# Nanobody edits against a Capnocytophaga RelE-family toxin

The target is the RelE-family toxin component of a toxin-antitoxin system from Capnocytophaga.

Target sequence: MVIRWSFEAKKDYHNSLDYWEEHNGSFEYSSKIIKAVEELELELSNTPLYLGRYSRELQMYVRDILKGRFLIYFTVNEAEDLIEIHYFRGVKQQSIE

Starting nanobody (VHH), numbered sequentially along the chain: QVQLQESGGGLVQAGGSLRLSCAASGHTFGTYTMGWFRQAPGKEREFVGAILLFDGITSYADSVKDRFTISRDNAKNTVYLEMNNLKPEDTAVYYCAARAGYSITRFRRGSNLYWGQGTQVTVSS

Backbone model:
């Protein structure tokens, strides 16, 4: 299956990489985010037995990476052999640093 | 340690095109942001554009948007600047630069970058 990112999802993904690099003063955590995303993309492209939990409200599948620290929302278009990633979201931090 | 070598500069007529290359040596495995700055005579060095090596996302200064394109060849550790519809105000020394990390925002700030030696681009009227 082919993976496609929406403009908004790709933007939020890169903003997360930039945020954590700035916050940490190091790109190591951003590298872990990238690795986890690449592993999920590879898994999804290989037609997995489990896609993720299904959100009826959003009509999308949801997968997490890095122990639930980021969520990836996607749809499956079987007719076009296409997975579209619509949202990339970091789990909200509740406290101020 | 990263070393950068630019090539492809020269003299070109206004409206013309030119392609710059930047070969990187050292370890620039997809963990680098690379791009270009330029410095015209009597002016400060300014950001031109950048590319994230891991996925190829680019960003450009407004003055060159739609005329310049950055691309990469990760197998050759090389980035390119394709310059189209060149104008006399594009005349400058063009510097390749690299920064470890994934932040074009930090790259654009111009601190903690590896720099090439520069290549002259001259656009005549």
């Amino acid at each position: 299956m082919v993976i496609r990112w929406s403009f908004e999802a790709k933007k939020d993904y890169h903003n997360s990489l930039d945020y954590w690099e700035e916050h940490n003063g190091s790109f190591e955590y951003s590298s872990k985010i990238i690795k986890a995303v690449e592993e999920l993309e590879l898994e999804l492209s290989n037609t997995p037995l489990y896609l993720g939990r299904y959100s009826r409200e959003l009509q999308m599948y949801v997968r997490d990476i890095l122990k639930g620290r980021f969520l990836i929302y996607f749809t499956v278009n079987e007719a076009e052999d296409l997975i579209e990633i619509h949202y990339f979201r970091g789990v909200k931090q509740q406290s101020i640093e | 340690q990263v070393q950068l070598q630019e090539s492809g500069g020269g003299l070109v007529q206004a409206g013309g095109s030119l392609r710059l290359s930047c070969a990187a040596s050292g370890h620039t495995f997809g963990t680098y942001t690379m791009g270009w700055f330029r410095q015209a005579p009597g002016k400060e060095r300014e950001f031109v554009g950048a590319i994230l090596l891991f996925d190829g996302i680019t960003s450009y200064a407004d003055s060159v948007k739609d005329r310049f394109t950055i691309s990469r060849d990760n197998a050759k550790n090389t980035v390119y600047l394709e310059m189209n519809n060149l104008k006399p105000e594009d005349t400058a020394v063009y510097y390749c630069a690299a920064r470890a990390g994934y932040s074009i925002t930090r790259f654009r700030r111009g601190s903690n970058l590896y720099w090439g030696q520069g290549t002259q681009v001259t656009v005549s009227s």

Every structure and effect on binding described here comes from computation, not experiment.

## Central contacts of CDR2 and CDR3

Round 1 makes F54G in CDR2. Next to the running best, here the starting design, the variant is predicted to bind far worse. Binder F54 rests against target Y13, H14, L17 and I34, a largely hydrophobic helical patch. Glycine leaves no side chain to cover this surface, which probably explains why the variant cannot be placed reliably on the target.

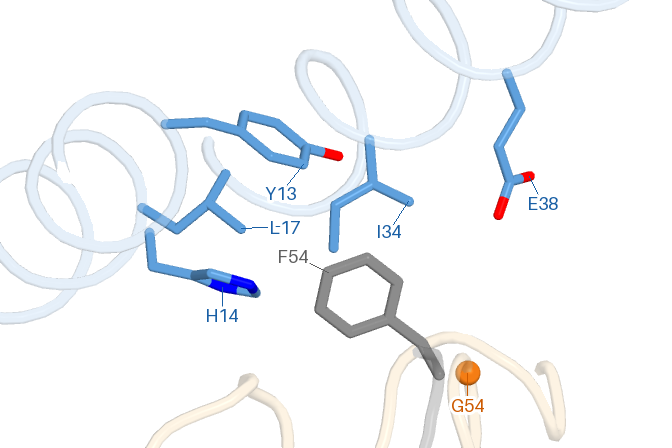
F54G is shown with the old side chain in gray, the new residue in orange, and target Y13, H14, L17, I34 and E38 in blue. These views use one predicted model apiece and draw its polar contacts as dashes; the description keeps to bonds found in a majority of the models.

Round 2 tests Y102K in CDR3, and predicted affinity is far lower than for the running best. Binder Y102 lies against target F27, S30, S31 and I34, hydrogen-bonds to S31 and makes a backbone hydrogen bond to E21. The lysine variant has no well-defined binding mode. A flexible, charged chain is presumably a poor substitute for a flat ring here.

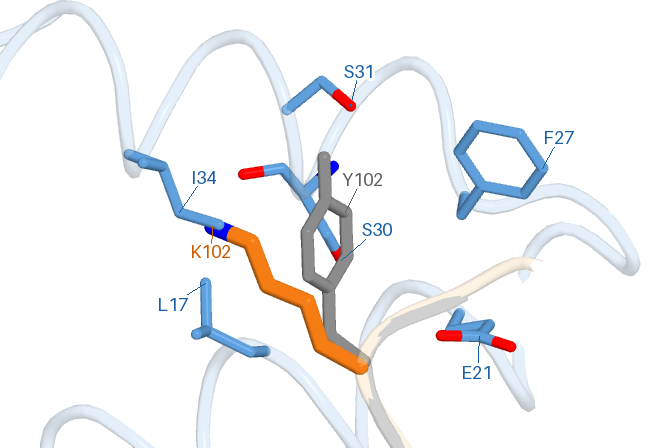
Y102K is overlaid on the earlier pose, beside target L17, E21, F27, S30, S31 and I34.

Once D55Q is made in round 3, the modelled interaction is severely undermined. Binder D55 forms a salt bridge with target K10 and both touches and hydrogen-bonds to target H14. Glutamine can still form hydrogen bonds but is longer and neutral, and either difference could be why the binder's placement becomes uncertain.

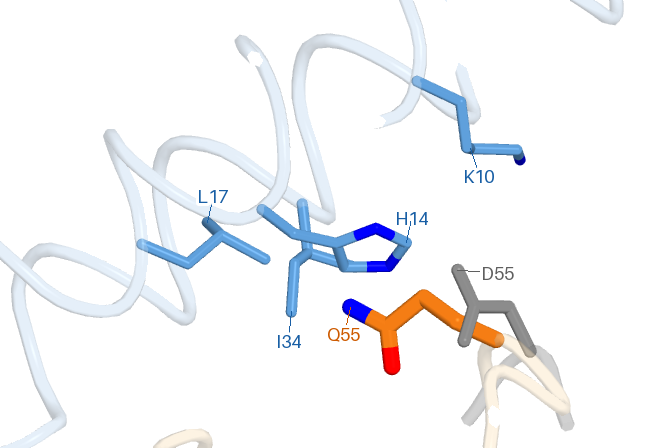
D55Q is overlaid on the earlier pose, beside target K10, H14, L17 and I34.

In round 4, I57Q sharply reduces predicted binding. Binder I57 packs against target H14, as do its CDR2 neighbours L52, F54 and D55. No dependable complex emerges with glutamine, suggesting that a polar amide cannot replace the nonpolar surface offered to the histidine.

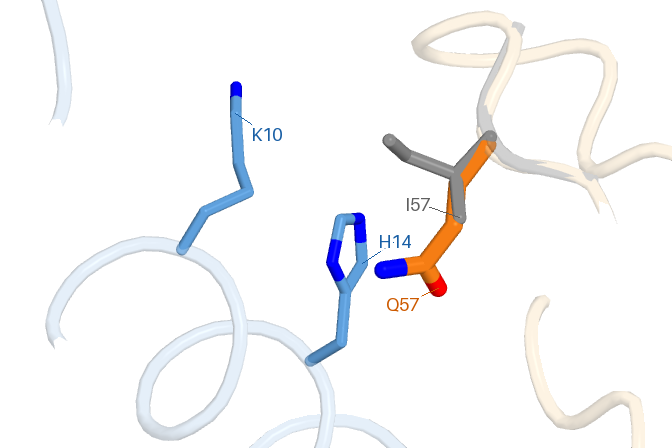
I57Q is overlaid on the earlier pose, beside target K10 and H14.

Round 5 looks at G101F, which greatly impairs computed binding. Binder G101 only grazes target E21 and F27, and the phenylalanine variant finds no settled position. The ring may crowd the adjacent contacts, or CDR3 may favor a backbone shape that glycine adopts more easily.

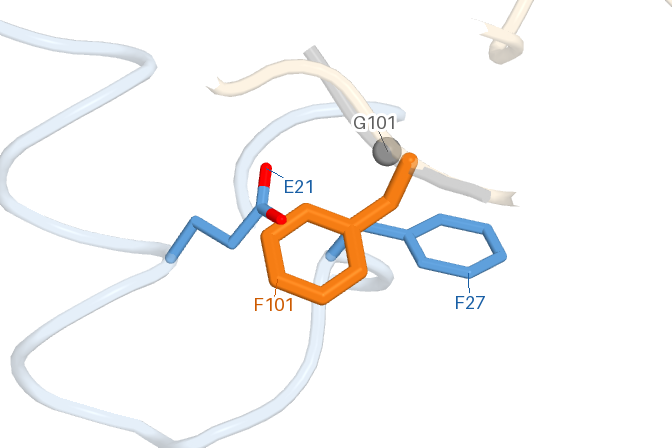
G101F is overlaid on the earlier pose, beside target E21 and F27.

In round 6, the F54L variant appears in the prediction to bind much less strongly than the running best. Leucine keeps the contact with target I34 but loses those with Y13, H14 and L17. Hydrophobicity alone seems insufficient, and spanning this patch probably takes the breadth of the phenyl ring.

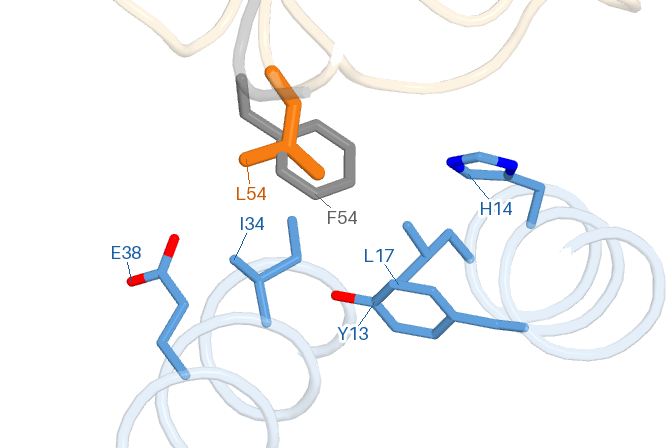
F54L is shown with target Y13, H14, L17, I34 and E38.

Round 7 makes Y102M. Compared with the running best, still the starting design, the variant is expected to bind far worse. Methionine has neither the ring that lies against target F27 and I34 nor a hydroxyl to offer target S31, and the binding mode is unresolved. Since this replacement is neutral, charge is unlikely to be the whole explanation for the lysine result.

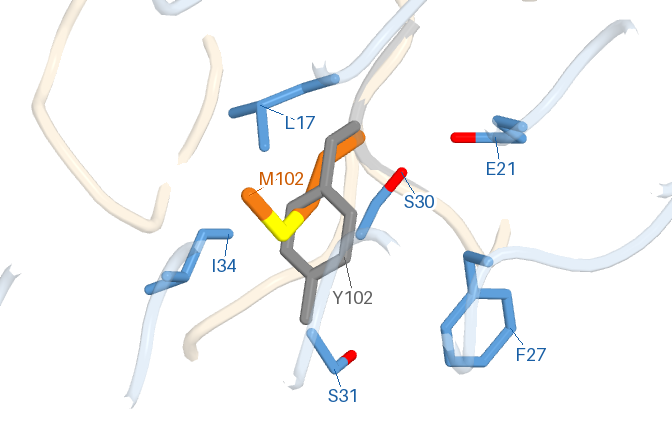
Y102M is overlaid on the earlier pose, beside target L17, E21, F27, S30, S31 and I34.

## CDR1 and CDR3 around target F27 to E38

Round 8 tests G30R in CDR1, and predicted affinity is higher than for the running best. Binder G30 has no persistent contact with the target, whereas arginine forms a salt bridge with target E38. Binder T31 also gains packing against target F27. The long, positive side chain plausibly extends the interface by reaching an unused acidic residue. G30R is carried forward in the new running best.

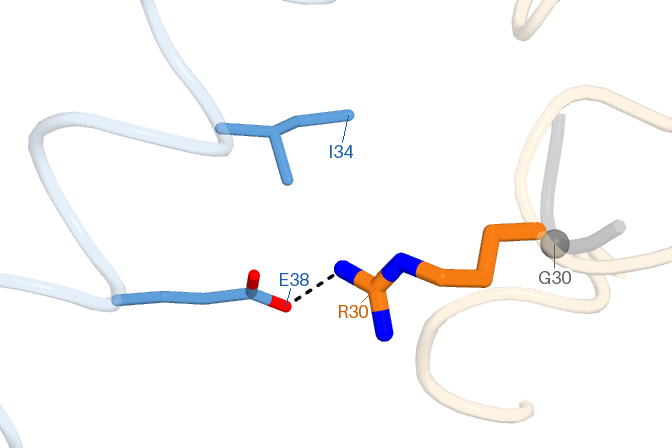
G30R is shown with target I34 and E38.

With Y102W in place in round 9, the predicted interaction is greatly weakened. Tryptophan is aromatic, yet the variant has no reliable placement. Its larger ring may not fit among target F27, S30, S31 and I34, and it lacks the tyrosine hydroxyl. Together, the replacements at binder position 102 point to a specific need for tyrosine's shape and polarity.

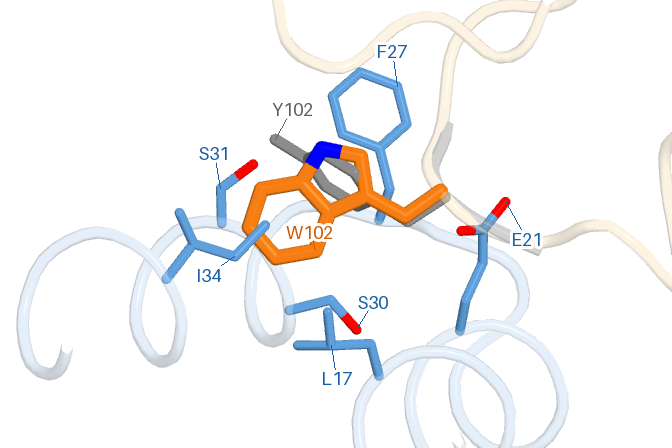
Y102W is overlaid on the earlier pose, beside target L17, E21, F27, S30, S31 and I34.

In round 10, R30L strongly reduces modelled binding. Leucine cannot keep the salt bridge to target E38, and the complex becomes poorly defined. The advantage of arginine over glycine therefore seems to come from its charge and reach, more than from simply adding a side chain.

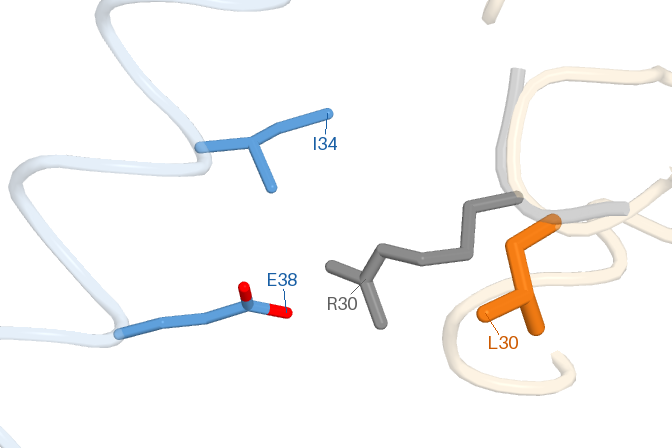
R30L is overlaid on the earlier pose, beside target I34 and E38.

Round 11 examines A100V, which severely impairs predicted binding. Binder A100 sits against target F27, while the valine variant yields no trustworthy arrangement. Both residues are nonpolar, so a likely cause is that branching close to the backbone demands more room than this contact allows.

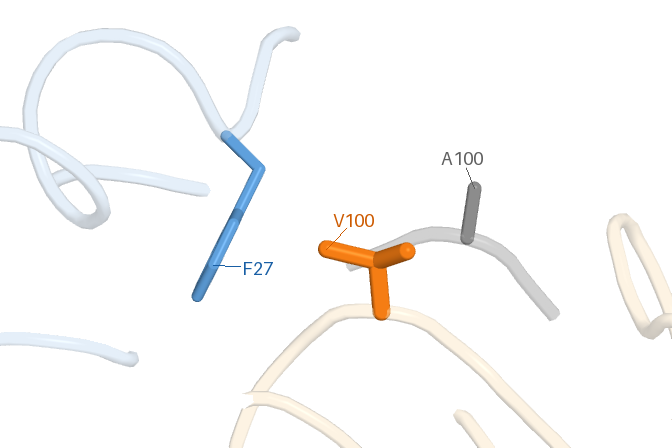
A100V is shown with target F27.

In round 12, the G101I variant seems, by computation, to bind about as strongly as the running best. The faint contacts of glycine with target E21 and F27 give way to isoleucine packing against target D18, with the binder in a different pose. Glycine is thus not strictly required, although the result does not show that isoleucine fits the earlier arrangement. The edit is not kept.

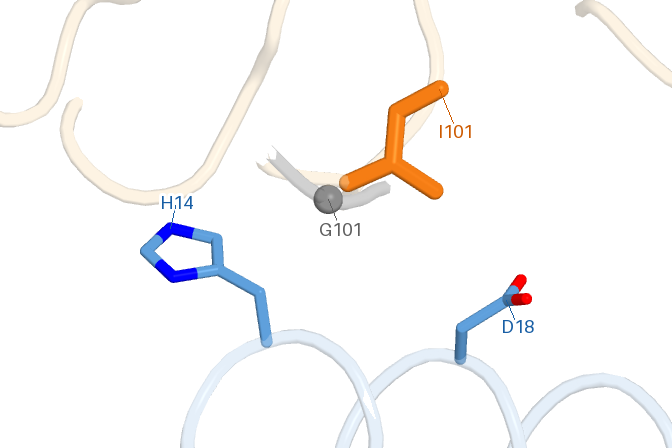
G101I is shown with target H14 and D18, with the earlier binder superimposed on the new pose.

## CDR2 and CDR3 around target K10 and H14

Round 13 makes L52E. Next to the running best, the variant is predicted to bind far worse. Binder L52 only brushes target H14 in the running best, and glutamate finds no lasting partner. The pose shifts: binder R30 trades target E38 for E41, binder T31 moves from target F27 to I34, and binder F54 loses target L17 while gaining W5. A charge here appears to disturb how the loops sit, and the new contacts do not compensate.

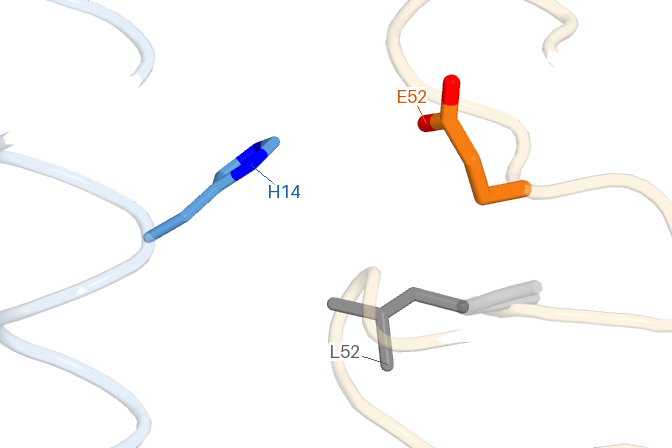
L52E is shown with target H14.

Round 14 tests L52F, and computed affinity is far lower than for the running best. Where leucine makes light contact with target H14, phenylalanine leaves the binder without a clear position. So slight a contact does not explain the loss. Since both charge and bulk are disfavored, leucine may help to support the surrounding loops.

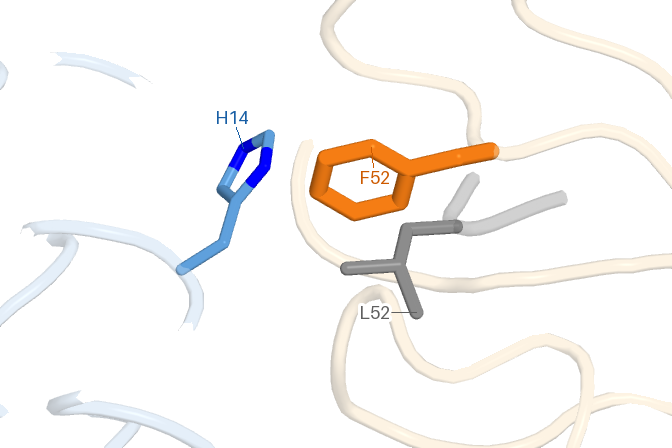
L52F is shown with target H14.

Once F54Y is made in round 15, the modelled interaction is badly undermined. In the running best, binder F54 covers target Y13, L17 and I34, whereas tyrosine merely skims target K10 and E38. Binder I57 also loses its packing against target K10. The added hydroxyl is probably hard to accommodate in the hydrophobic patch and displaces the ring.

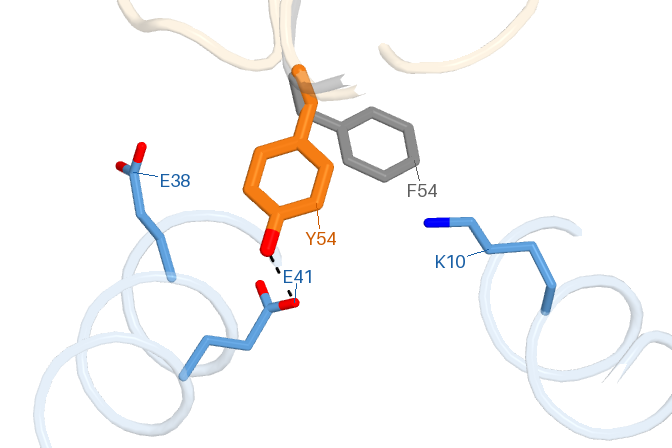
F54Y is shown with target K10, E38 and E41, with the earlier binder superimposed on the new pose.

In round 16, D55R greatly reduces expected binding. Arginine forms a salt bridge with target E41 but gives up the aspartate's bridge to target K10 and hydrogen bond to H14. Binder I57 again loses its packing against target K10. Taken with D55Q, this suggests that the site prefers a short acidic residue, and that one salt bridge does not simply replace another.

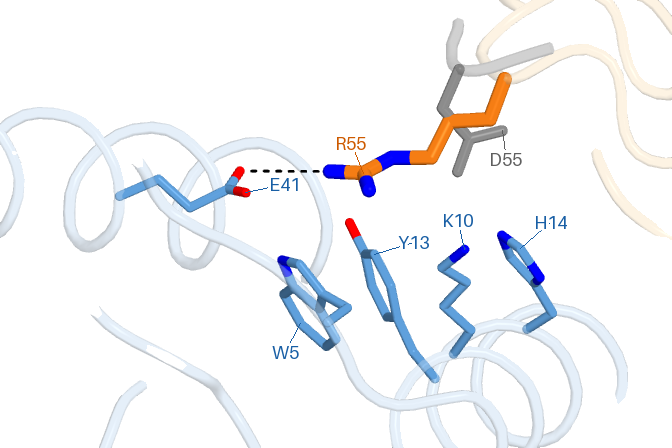
D55R is shown with target W5, K10, Y13, H14 and E41.

Round 17 considers G101M, which heavily impairs predicted binding. The binder adopts a different pose, in which methionine just reaches target H14, in place of glycine's light contacts with target E21 and F27. Unlike isoleucine, it gains no firm packing that might offset the rearrangement.

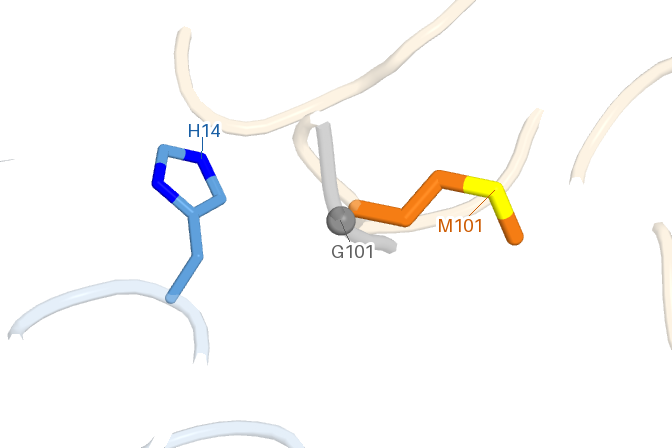
G101M is shown with target H14, with the earlier binder superimposed on the new pose.

In round 18, the I57Y variant appears in the prediction to bind more strongly than the running best. Tyrosine packs against target K10 and H14, just as isoleucine does, so the contact partners alone do not explain the gain. A broad ring may lie better against the lysine chain and the histidine ring, a surface that glutamine would not supply. I57Y is carried forward.

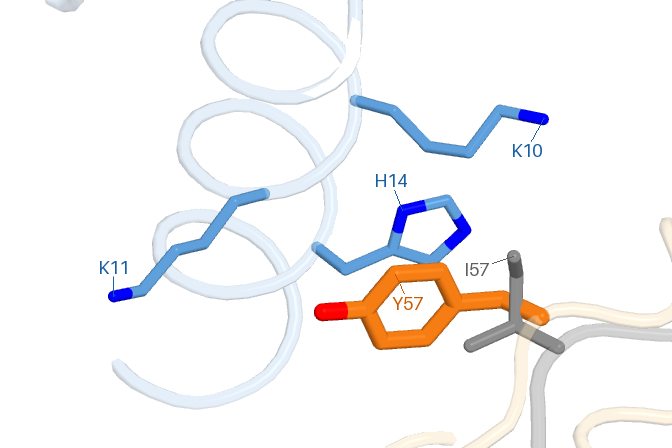
I57Y is shown with target K10, K11 and H14.

## The interface as a whole

The best design is G30R+I57Y, which has a confidently modelled interface and is predicted to bind far better than the starting nanobody.

Final sequence: QVQLQESGGGLVQAGGSLRLSCAASGHTFRTYTMGWFRQAPGKEREFVGAILLFDGYTSYADSVKDRFTISRDNAKNTVYLEMNNLKPEDTAVYYCAARAGYSITRFRRGSNLYWGQGTQVTVSS

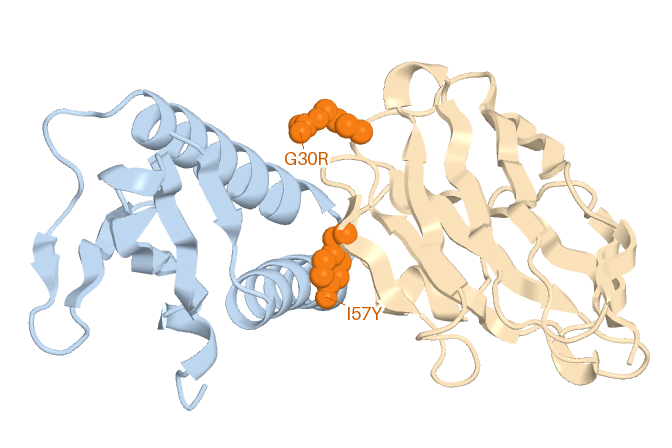
The final complex is shown with the target in pale blue, the binder in pale orange, and binder R30 and Y57 as orange spheres.

The predictions favor closely fitted aromatic side chains on the target's helices. Binder position 54 prefers phenylalanine against target Y13, L17 and I34. Tyrosine is favored at binder position 102, against target F27, S30, S31 and I34, and at position 57, against target K10 and H14. Binder T31 and a small alanine at position 100 add to the packing around target F27.

Around these rings, the predictions favor complementary polar groups. Arginine at binder position 30 pairs with target E38. Aspartate at position 55 hydrogen-bonds to target H14, although its salt bridge to K10 is not seen in the final model. In CDR3, R99 pairs with target E21, R106 and R109 pair with target E22, and S103 and T105 hydrogen-bond to target D18. These polar CDR3 residues are never edited, so their individual importance is untested.

The predictions argue against replacing binder F54 or Y102, even with another aromatic, and against removing the charge at position 30 or 55. They also disfavor glutamine at 57, valine at 100, and glutamate or phenylalanine at 52. At position 101, no tested residue improves on glycine, and only isoleucine matches it, in another pose. The favored approach is to preserve the central packing while adding a charge pair at an unused edge and a broader ring over target K10 and H14.